Scientist: How does a nanobody grip a helical surface where small nonpolar side chains lie among charged and polar ones? That is the problem posed by this DUF1320 domain-containing protein from Streptomyces.

The target is: MEEALTAYAYAYRVKHLEEQADAWHQTKRLTEYVTAVRDHATSLPPGQERTEIEAWLAFADARLQHLTESAPAPKLPSPPKPSGDDLKPFLGHWSPYGPRSY

The starting nanobody is: EVQLLESGGGEVQPGGSLRLSCAASGFTISDYFMSWYRQAPGKQREWVSTITYSGLTVYAESVKGRFTISRDNAKNTLYLQMSSLRAEDTAVYYCAKSHWTKYNYVRGNMSWGQGTLVTVKP

The two are predicted to dock like this:
């Protein structure tokens, strides 16, 4: 039981880490896109095309601010108390934290 | 040295109007996207409106037709004229200097004022 709880916590933290990295990458990708759009707009003369891109940039700015404010602080998460079903994959002899015979 | 100071909040009846002001110092507001955001109790801060450095105005759907963003470049002041106010407009309203300029390509932190409370009575 104690080994299963340890394995559960490790797996939860690994999943959380990967999800946060994916979200960070998506935000980086959007930032790079919006920056490229802004660079393009600055190469255009004043006019309707530049004005329409500015409206798009205002939307994108608000979206990126939302994503930034929604991002959790990077810290070690505390997993929720597991159910029996949450623990089933980890019951038995496997441990992710030390050598075991397999 | 960037400072943003909101004022003009208060209590108002449904259907009423308020005009918010944001006095800016330490930078020229016409060089930036300038925005209003709001935060109701227990909710995430939400975007309300933006005026771009070229003067284009953009609004969230929830306020379009009721709110008007404007600026006075000579006074370096941003405004939000709010009309037809409803209970869901109750929030702290923040003035924000966006991280986008006509010169700056890097995503930066927004600068925020301290906020001004708008309460629409039931």
């Amino acid at each position: 039981m104690e080994e299963a709880l340890t394995a559960y916590a490790y797996a939860y933290r690994v999943k959380h880490l990967e999800e946060q990295a994916d979200a960070w990458h998506q935000t980086k990708r959007l930032t790079e896109y919006v920056t490229a759009v802004r660079d393009h707009a600055t190469s255009l003369p004043p006019g309707q095309e530049r004005t329409e891109i500015e409206a798009w940039l205002a939307f994108a700015d608000a979206r990126l601010q939302h994503l930034t404010e929604s991002a959790p602080a990077p810290k070690l998460p505390s997993p929720p108390k597991p159910s029996g079903d949450d623990l089933k994959p980890f019951l038995g002899h496997w441990s992710p934290y030390g050598p075991r015979s397999y | 040295e960037v400072q943003l100071l909101e004022s003009g909040g208060g209590e108002v009846q449904p259907g009423g109007s308020l005009r918010l002001s944001c006095a800016a110092s330490g930078f020229t507001i016409s060089d930036y996207f300038m925005s209003w955001y709001r935060q109701a109790p227990g909710k995430q801060r939400e975007w309300v409106s933006t005026i771009t450095y070229s003067g284009l105005t953009v609004y969230a759907e929830s306020v379009k037709g009721r709110f008007t963003i404007s600026r006075d470049n000579a006074k370096n002041t941003l405004y939000l004229q709010m009309s037809s106010l409803r209970a869901e407009d109750t929030a702290v309203y923040y003035c924000a200097k966006s991280h986008w300029t006509k010169y700056n390509y890097v995503r930066g932190n927004m600068s925020w004022g301290q906020g001004t409370l708008v309460t629409v009575k039931p």

Colleague: All structures here are computed, and each replacement's effect is inferred from a model's rating of the interface, not measured. Numbering is sequential along each chain, not by an antibody scheme. Initially, CDR1 and CDR2 cover the target around Glu54 and Ala58, CDR3 reaches its Arg38 and Asp61, and the framework meets its Ala62, Gln65 and Glu69.

Scientist: The first round changes binder Thr52 to Ser, Trp100 to Leu and Tyr105 to Gly. Thr52 hydrogen-bonds to target Glu54, Trp100 contacts target Val34, Arg38 and Asp61, and Tyr105 only grazes the surface. What happens?

Colleague: Computed binding goes up, and all three carry forward. Ser52 keeps the hydrogen bond, Leu100 loses one to target Asp61 but reaches Leu57, and the loop's backbone gains bonds to target Asp39 and Arg38. Smaller side chains may let CDR3 settle closer, though no single replacement can be credited.

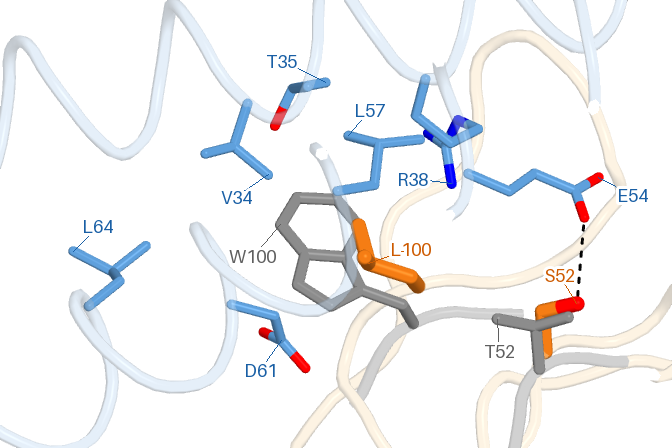
Trp100 to Leu and Thr52 to Ser, with old side chains gray, new ones orange, and target residues including Arg38, Glu54 and Asp61 blue. Each close-up shows one of several predicted models, with close polar atoms joined by dashes; the text goes by what most predictions agree on, which may be fewer bonds.

Scientist: What about Leu56 to Val in CDR2, where leucine rests against target Thr51, Glu54 and Ala55?

Colleague: It is expected to enhance affinity and is kept. Valine touches the same residues, so the contacts alone don't explain the gain.

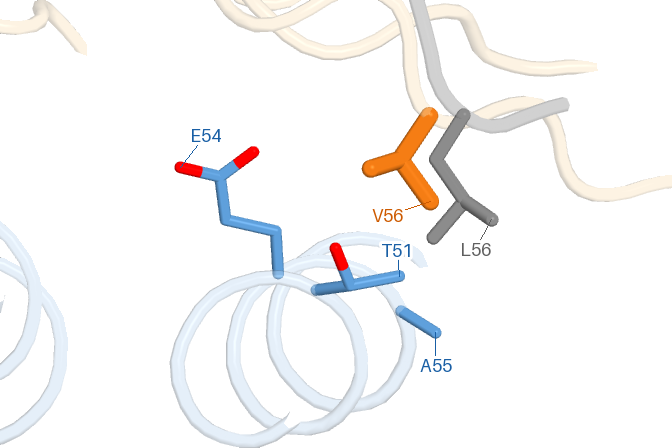
Leu56 to Val beside target Thr51, Glu54 and Ala55.

Scientist: Next come Phe33 to Ser, Val56 to Ile and Thr101 to Asn. Phe33 in CDR1 covers target Glu54, Leu57 and Ala58, Val56 occupies the neighboring patch, and Thr101's backbone bonds to target Arg38.

Colleague: Computed binding falls sharply, and the model cannot place the binder reliably. Losing the aromatic ring is a plausible cause, but it isn't isolated.

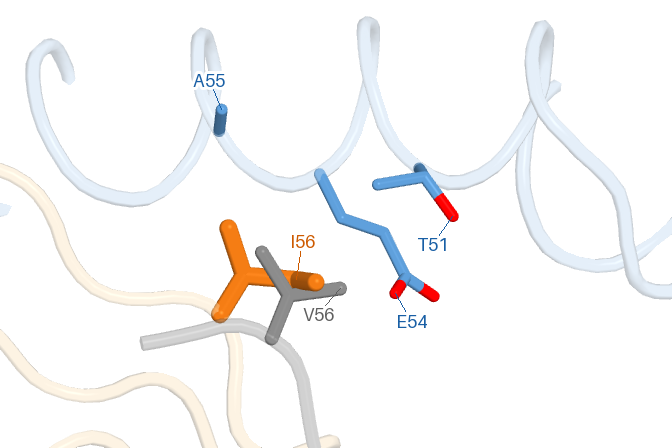
Val56 to Ile near target Thr51, Glu54 and Ala55.

Scientist: Suppose Phe33 to Ser and Val56 to Ile come instead with Met110 to Pro, where methionine touches target Gln65?

Colleague: That is strongly disfavored by the calculation too, again with no dependable placement. Suspicion falls on the shared replacements, although proline could also distort CDR3. Neither set is kept.

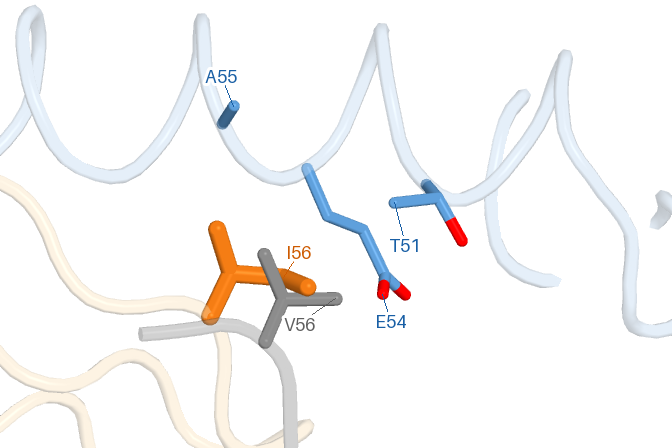
Val56 to Ile, with target Thr51, Glu54 and Ala55.

Scientist: Within CDR3, take Leu100 to Phe, Asn104 to Pro and Gly105 to Tyr. Leu100 contacts target Val34, Arg38, Leu57 and Asp61, and the other two meet target Asp39.

Colleague: This variant is predicted to bind more weakly and is dropped. Phe100 loses target Arg38, Pro104 shifts to target Thr42, and Tyr105 retains the backbone bond to target Asp39. A bulkier, stiffer loop may fit less well.

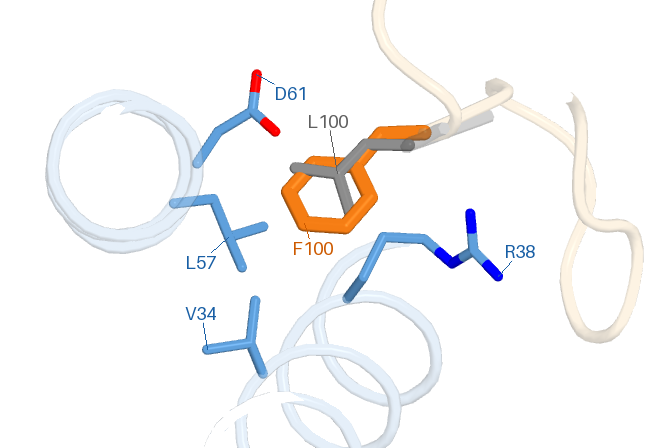
Leu100 to Phe among target Val34, Arg38, Leu57 and Asp61.

Scientist: And Gly105 to Tyr alone, replacing the glycine bonded to target Asp39?

Colleague: Computed binding is about level, so glycine stays. The ring now lies against target Thr31, Val34 and Leu64, but binder Leu100 and Asn104 lose contact with target Val34 and Asp39, respectively. Gains and losses may cancel.

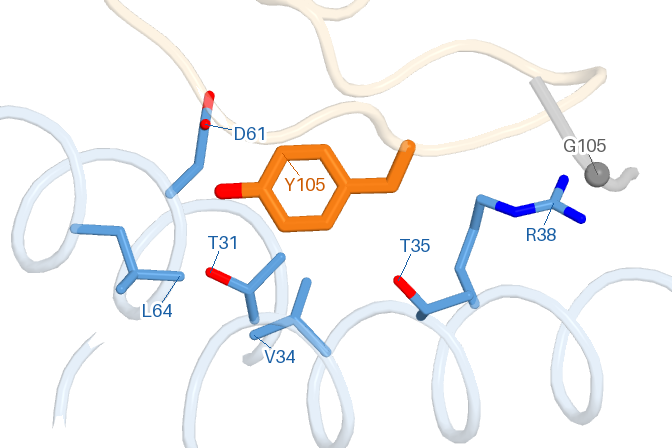
Gly105 to Tyr near target Thr31, Val34 and Leu64, with the old binder overlaid on the new pose.

Scientist: What if Gly105 to Tyr accompanies Ser54 to His and Thr101 to Ser? Binder Ser54 hydrogen-bonds to target Glu54, and Thr101's backbone to target Arg38.

Colleague: The combination is predicted to boost binding and becomes the best design so far. His54 keeps its bond while lying against target Arg50 and Glu54, Ser101 preserves the backbone bond, and Tyr105 sits as in the previous round. Since tyrosine alone is neutral, the other replacements probably contribute, perhaps through histidine's broader surface.

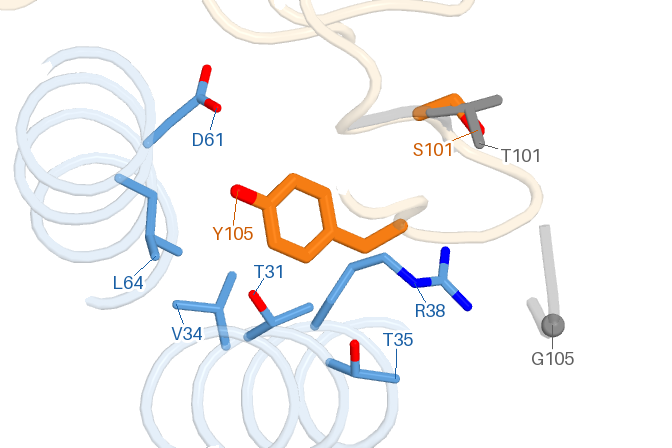
Gly105 to Tyr and Thr101 to Ser near target Val34, Arg38 and Leu64, with the old binder overlaid on the new pose.

Scientist: How about Arg107 to Tyr? This CDR3 arginine touches target Trp24, Thr27 and Lys28, bonding to Trp24's backbone.

Colleague: Predicted affinity hardly moves, and arginine stays. Tyrosine contacts target Thr27 and Thr31 and hydrogen-bonds to Thr68, apparently an even trade.

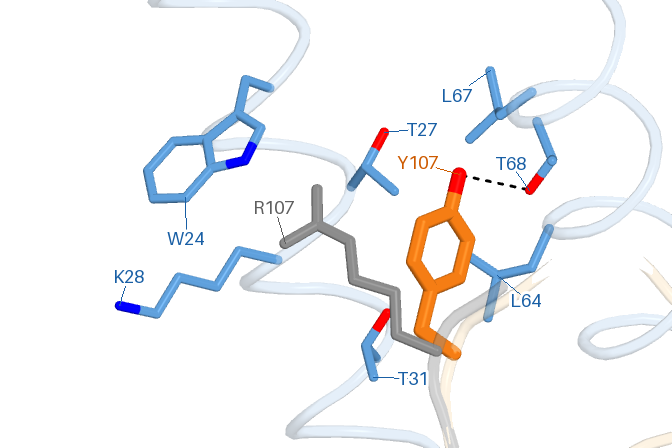
Arg107 to Tyr among target Trp24, Thr27, Thr31 and Thr68.

Scientist: And binder Asn104 to Asp, which now just brushes target Arg38?

Colleague: Computed binding is essentially unchanged, so it isn't adopted. Aspartate also skims that arginine, probably too loosely for the opposite charges to help.

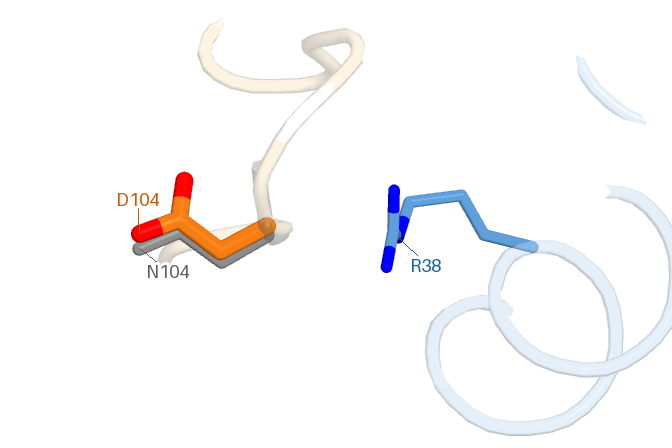
Asn104 to Asp beside target Arg38.

Scientist: Binder Asn109 hydrogen-bonds to target Gln65 and touches Thr68. What does Asn109 to Arg do?

Colleague: The calculation is indifferent, and asparagine remains. Arg109 forms a salt bridge with target Glu69 while binder Arg45 loses its own, so one charge pair seems merely to replace another.

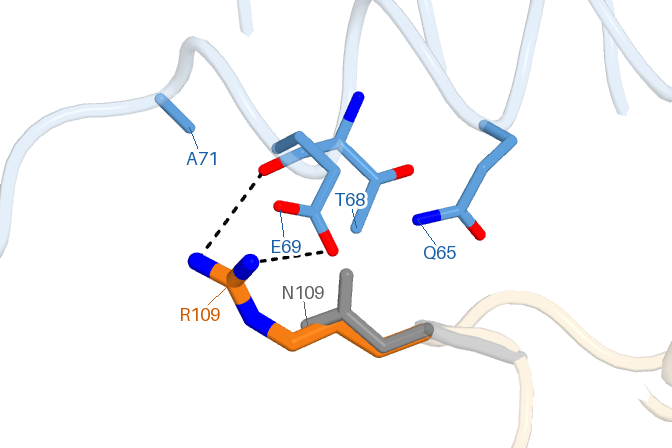
Asn109 to Arg near target Gln65, Thr68 and Glu69.

Scientist: Now consider Ser52 to His, Arg107 to Tyr and Met110 to Lys. On the target, Ser52 bonds to Glu54, Arg107 to Trp24, and Met110 lies against Asp61 and Gln65.

Colleague: They are expected to reduce affinity greatly and are rejected. No trustworthy complex emerges. Tyr107 is tolerated alone, which suggests crowding by His52 or a poorly accommodated charge on Lys110.

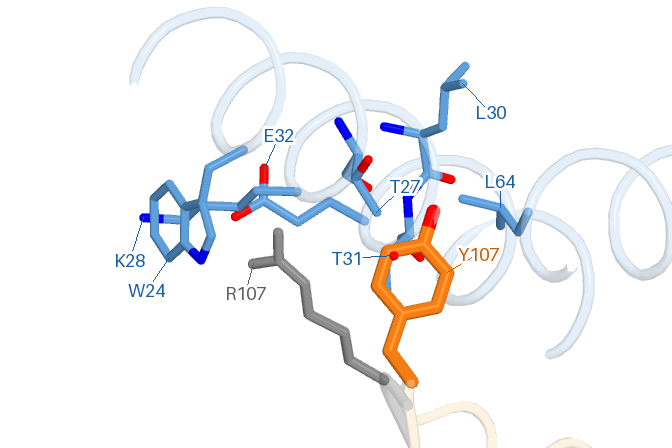
Arg107 to Tyr near target Trp24, Thr27 and Lys28, with the variant overlaid on the earlier pose.

Scientist: What about binder Val56 to Lys alone, against target Thr51, Glu54 and Ala55?

Colleague: Computed binding goes down steeply, so valine stays. The binding geometry is uncertain, but a long, charged side chain probably suits this patch poorly, despite the nearby glutamate.

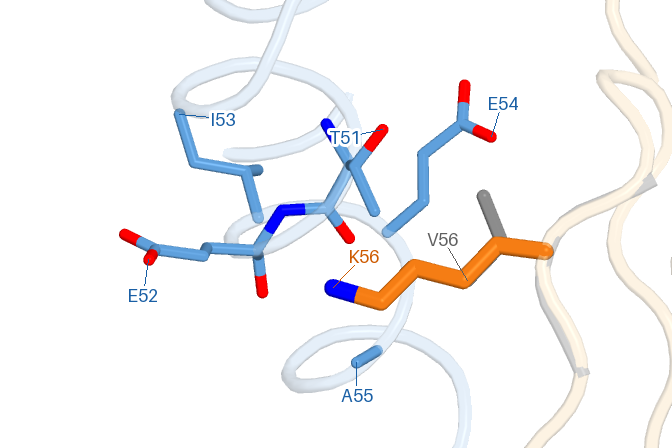
Val56 to Lys near target Thr51, Glu54 and Ala55, with the variant overlaid on the earlier pose.

Scientist: Another round combines Tyr53 to Phe, Tyr105 to Asp and Met110 to Phe. Tyr53 grazes target Arg38 and Glu54, Tyr105 covers target Thr31, Val34 and Leu64, and Met110 meets target Asp61 and Gln65.

Colleague: This is predicted to diminish binding and is set aside. Phe53 engages target Arg38, but Asp105 leaves tyrosine's patch, and Phe110 loses target Asp61 and a backbone bond to Gln65. Binder Lys102 and Arg107 lose hydrogen bonds too. Glycine is tolerated at 105, so ring loss alone seems an insufficient explanation.

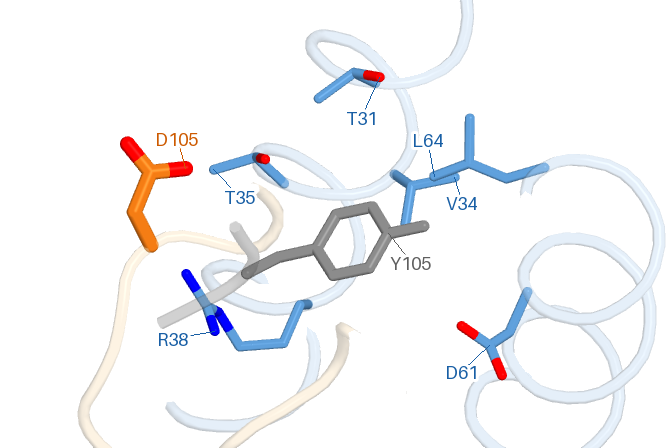
Tyr105 to Asp among target Thr31, Val34, Arg38 and Leu64.

Scientist: And binder Phe33 to Tyr, over target Glu54, Leu57 and Ala58?

Colleague: Predicted binding holds steady, and phenylalanine remains. Tyrosine still covers target Leu57 and Ala58 and adds a bond to Glu54's backbone, which may only repay the cost of taking its hydroxyl out of water.

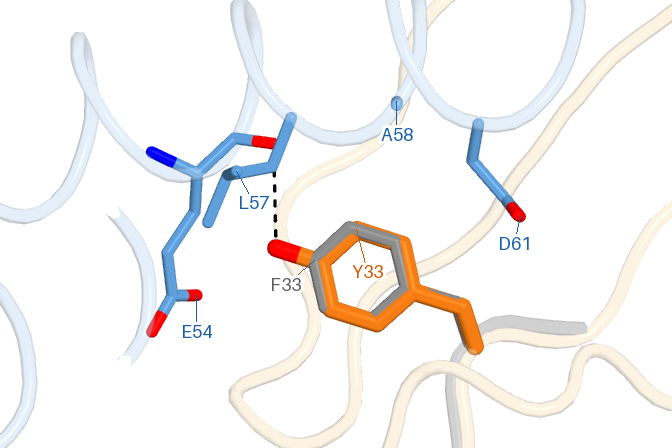
Phe33 to Tyr beside target Glu54, Leu57 and Ala58.

Scientist: What of Phe33 to Val at that same spot, with Val58 to Thr and Lys102 to Arg? Binder Val58 touches target Ala55, and Lys102's backbone bonds to target Arg38.

Colleague: The variant is predicted to bind far more weakly and is discarded, with no reliable contacts to inspect. Ring loss at 33 is again a suspect, as is added polarity at binder position 58.

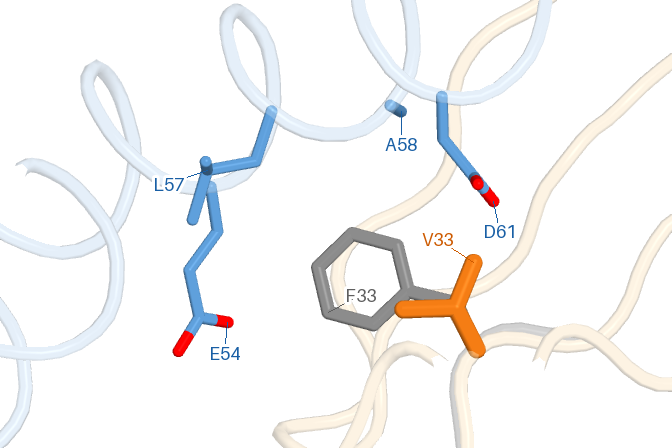
Phe33 to Val near target Glu54, Leu57 and Ala58, with the variant overlaid on the earlier pose.

Scientist: How do Thr50 to Trp, Lys102 to Trp and Asn109 to Lys fare? The old residues meet target Ala58, Arg38, and Gln65 with Thr68, respectively.

Colleague: They are heavily disfavored by the calculation, which finds no convincing arrangement. Tryptophan may be too large for binder position 50, though the three effects can't be separated.

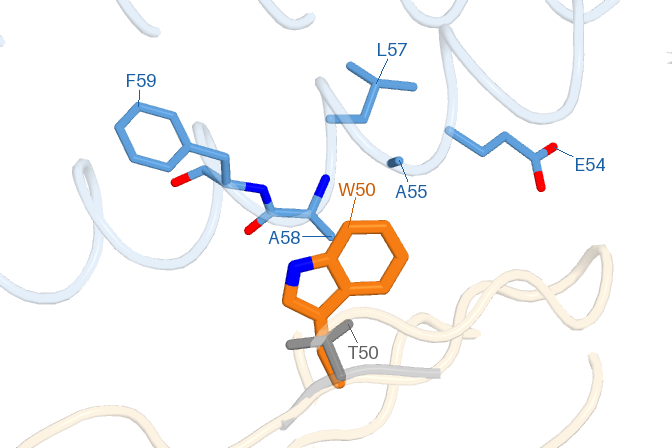
Thr50 to Trp near target Ala55 and Ala58, with the variant overlaid on the earlier pose.

Scientist: Which design ranks highest overall?

Colleague: The one from round seven, carrying Thr52 to Ser, Ser54 to His, Leu56 to Val, Trp100 to Leu and Thr101 to Ser, with Tyr105 restored. It is predicted to bind far more tightly than the start, with moderate confidence in its interface.

Its sequence is: EVQLLESGGGEVQPGGSLRLSCAASGFTISDYFMSWYRQAPGKQREWVSTISYHGVTVYAESVKGRFTISRDNAKNTLYLQMSSLRAEDTAVYYCAKSHLSKYNYVRGNMSWGQGTLVTVKP

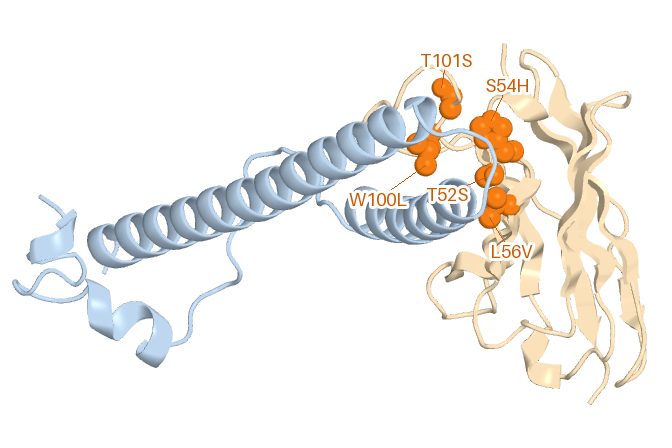
The final complex, with the target pale blue, the binder pale orange and side chains that differ from the start as orange spheres.

Scientist: So what does this target want from a binder?

Colleague: The predictions favor an aromatic ring at binder position 33 over target Leu57 and Ala58, compact nonpolar valine at 56, and hydrogen-bonding Ser52 and His54 around target Glu54. In CDR3, the favored design has aliphatic Leu100 and Met110, backbone bonds to target Arg38, and Ser98 bonded to target Asp61. Framework aromatics cover target Ala62 and Gln65, while binder Arg45 pairs with target Glu69.

Binder positions 104, 105, 107 and 109 allow some variation, but new contacts there tend to displace old ones. The predictions argue against lysine at 56. Less certainly, because those replacements come in groups, they also argue against losing the ring at 33, adding bulk at 50 or 52, and putting proline into CDR3.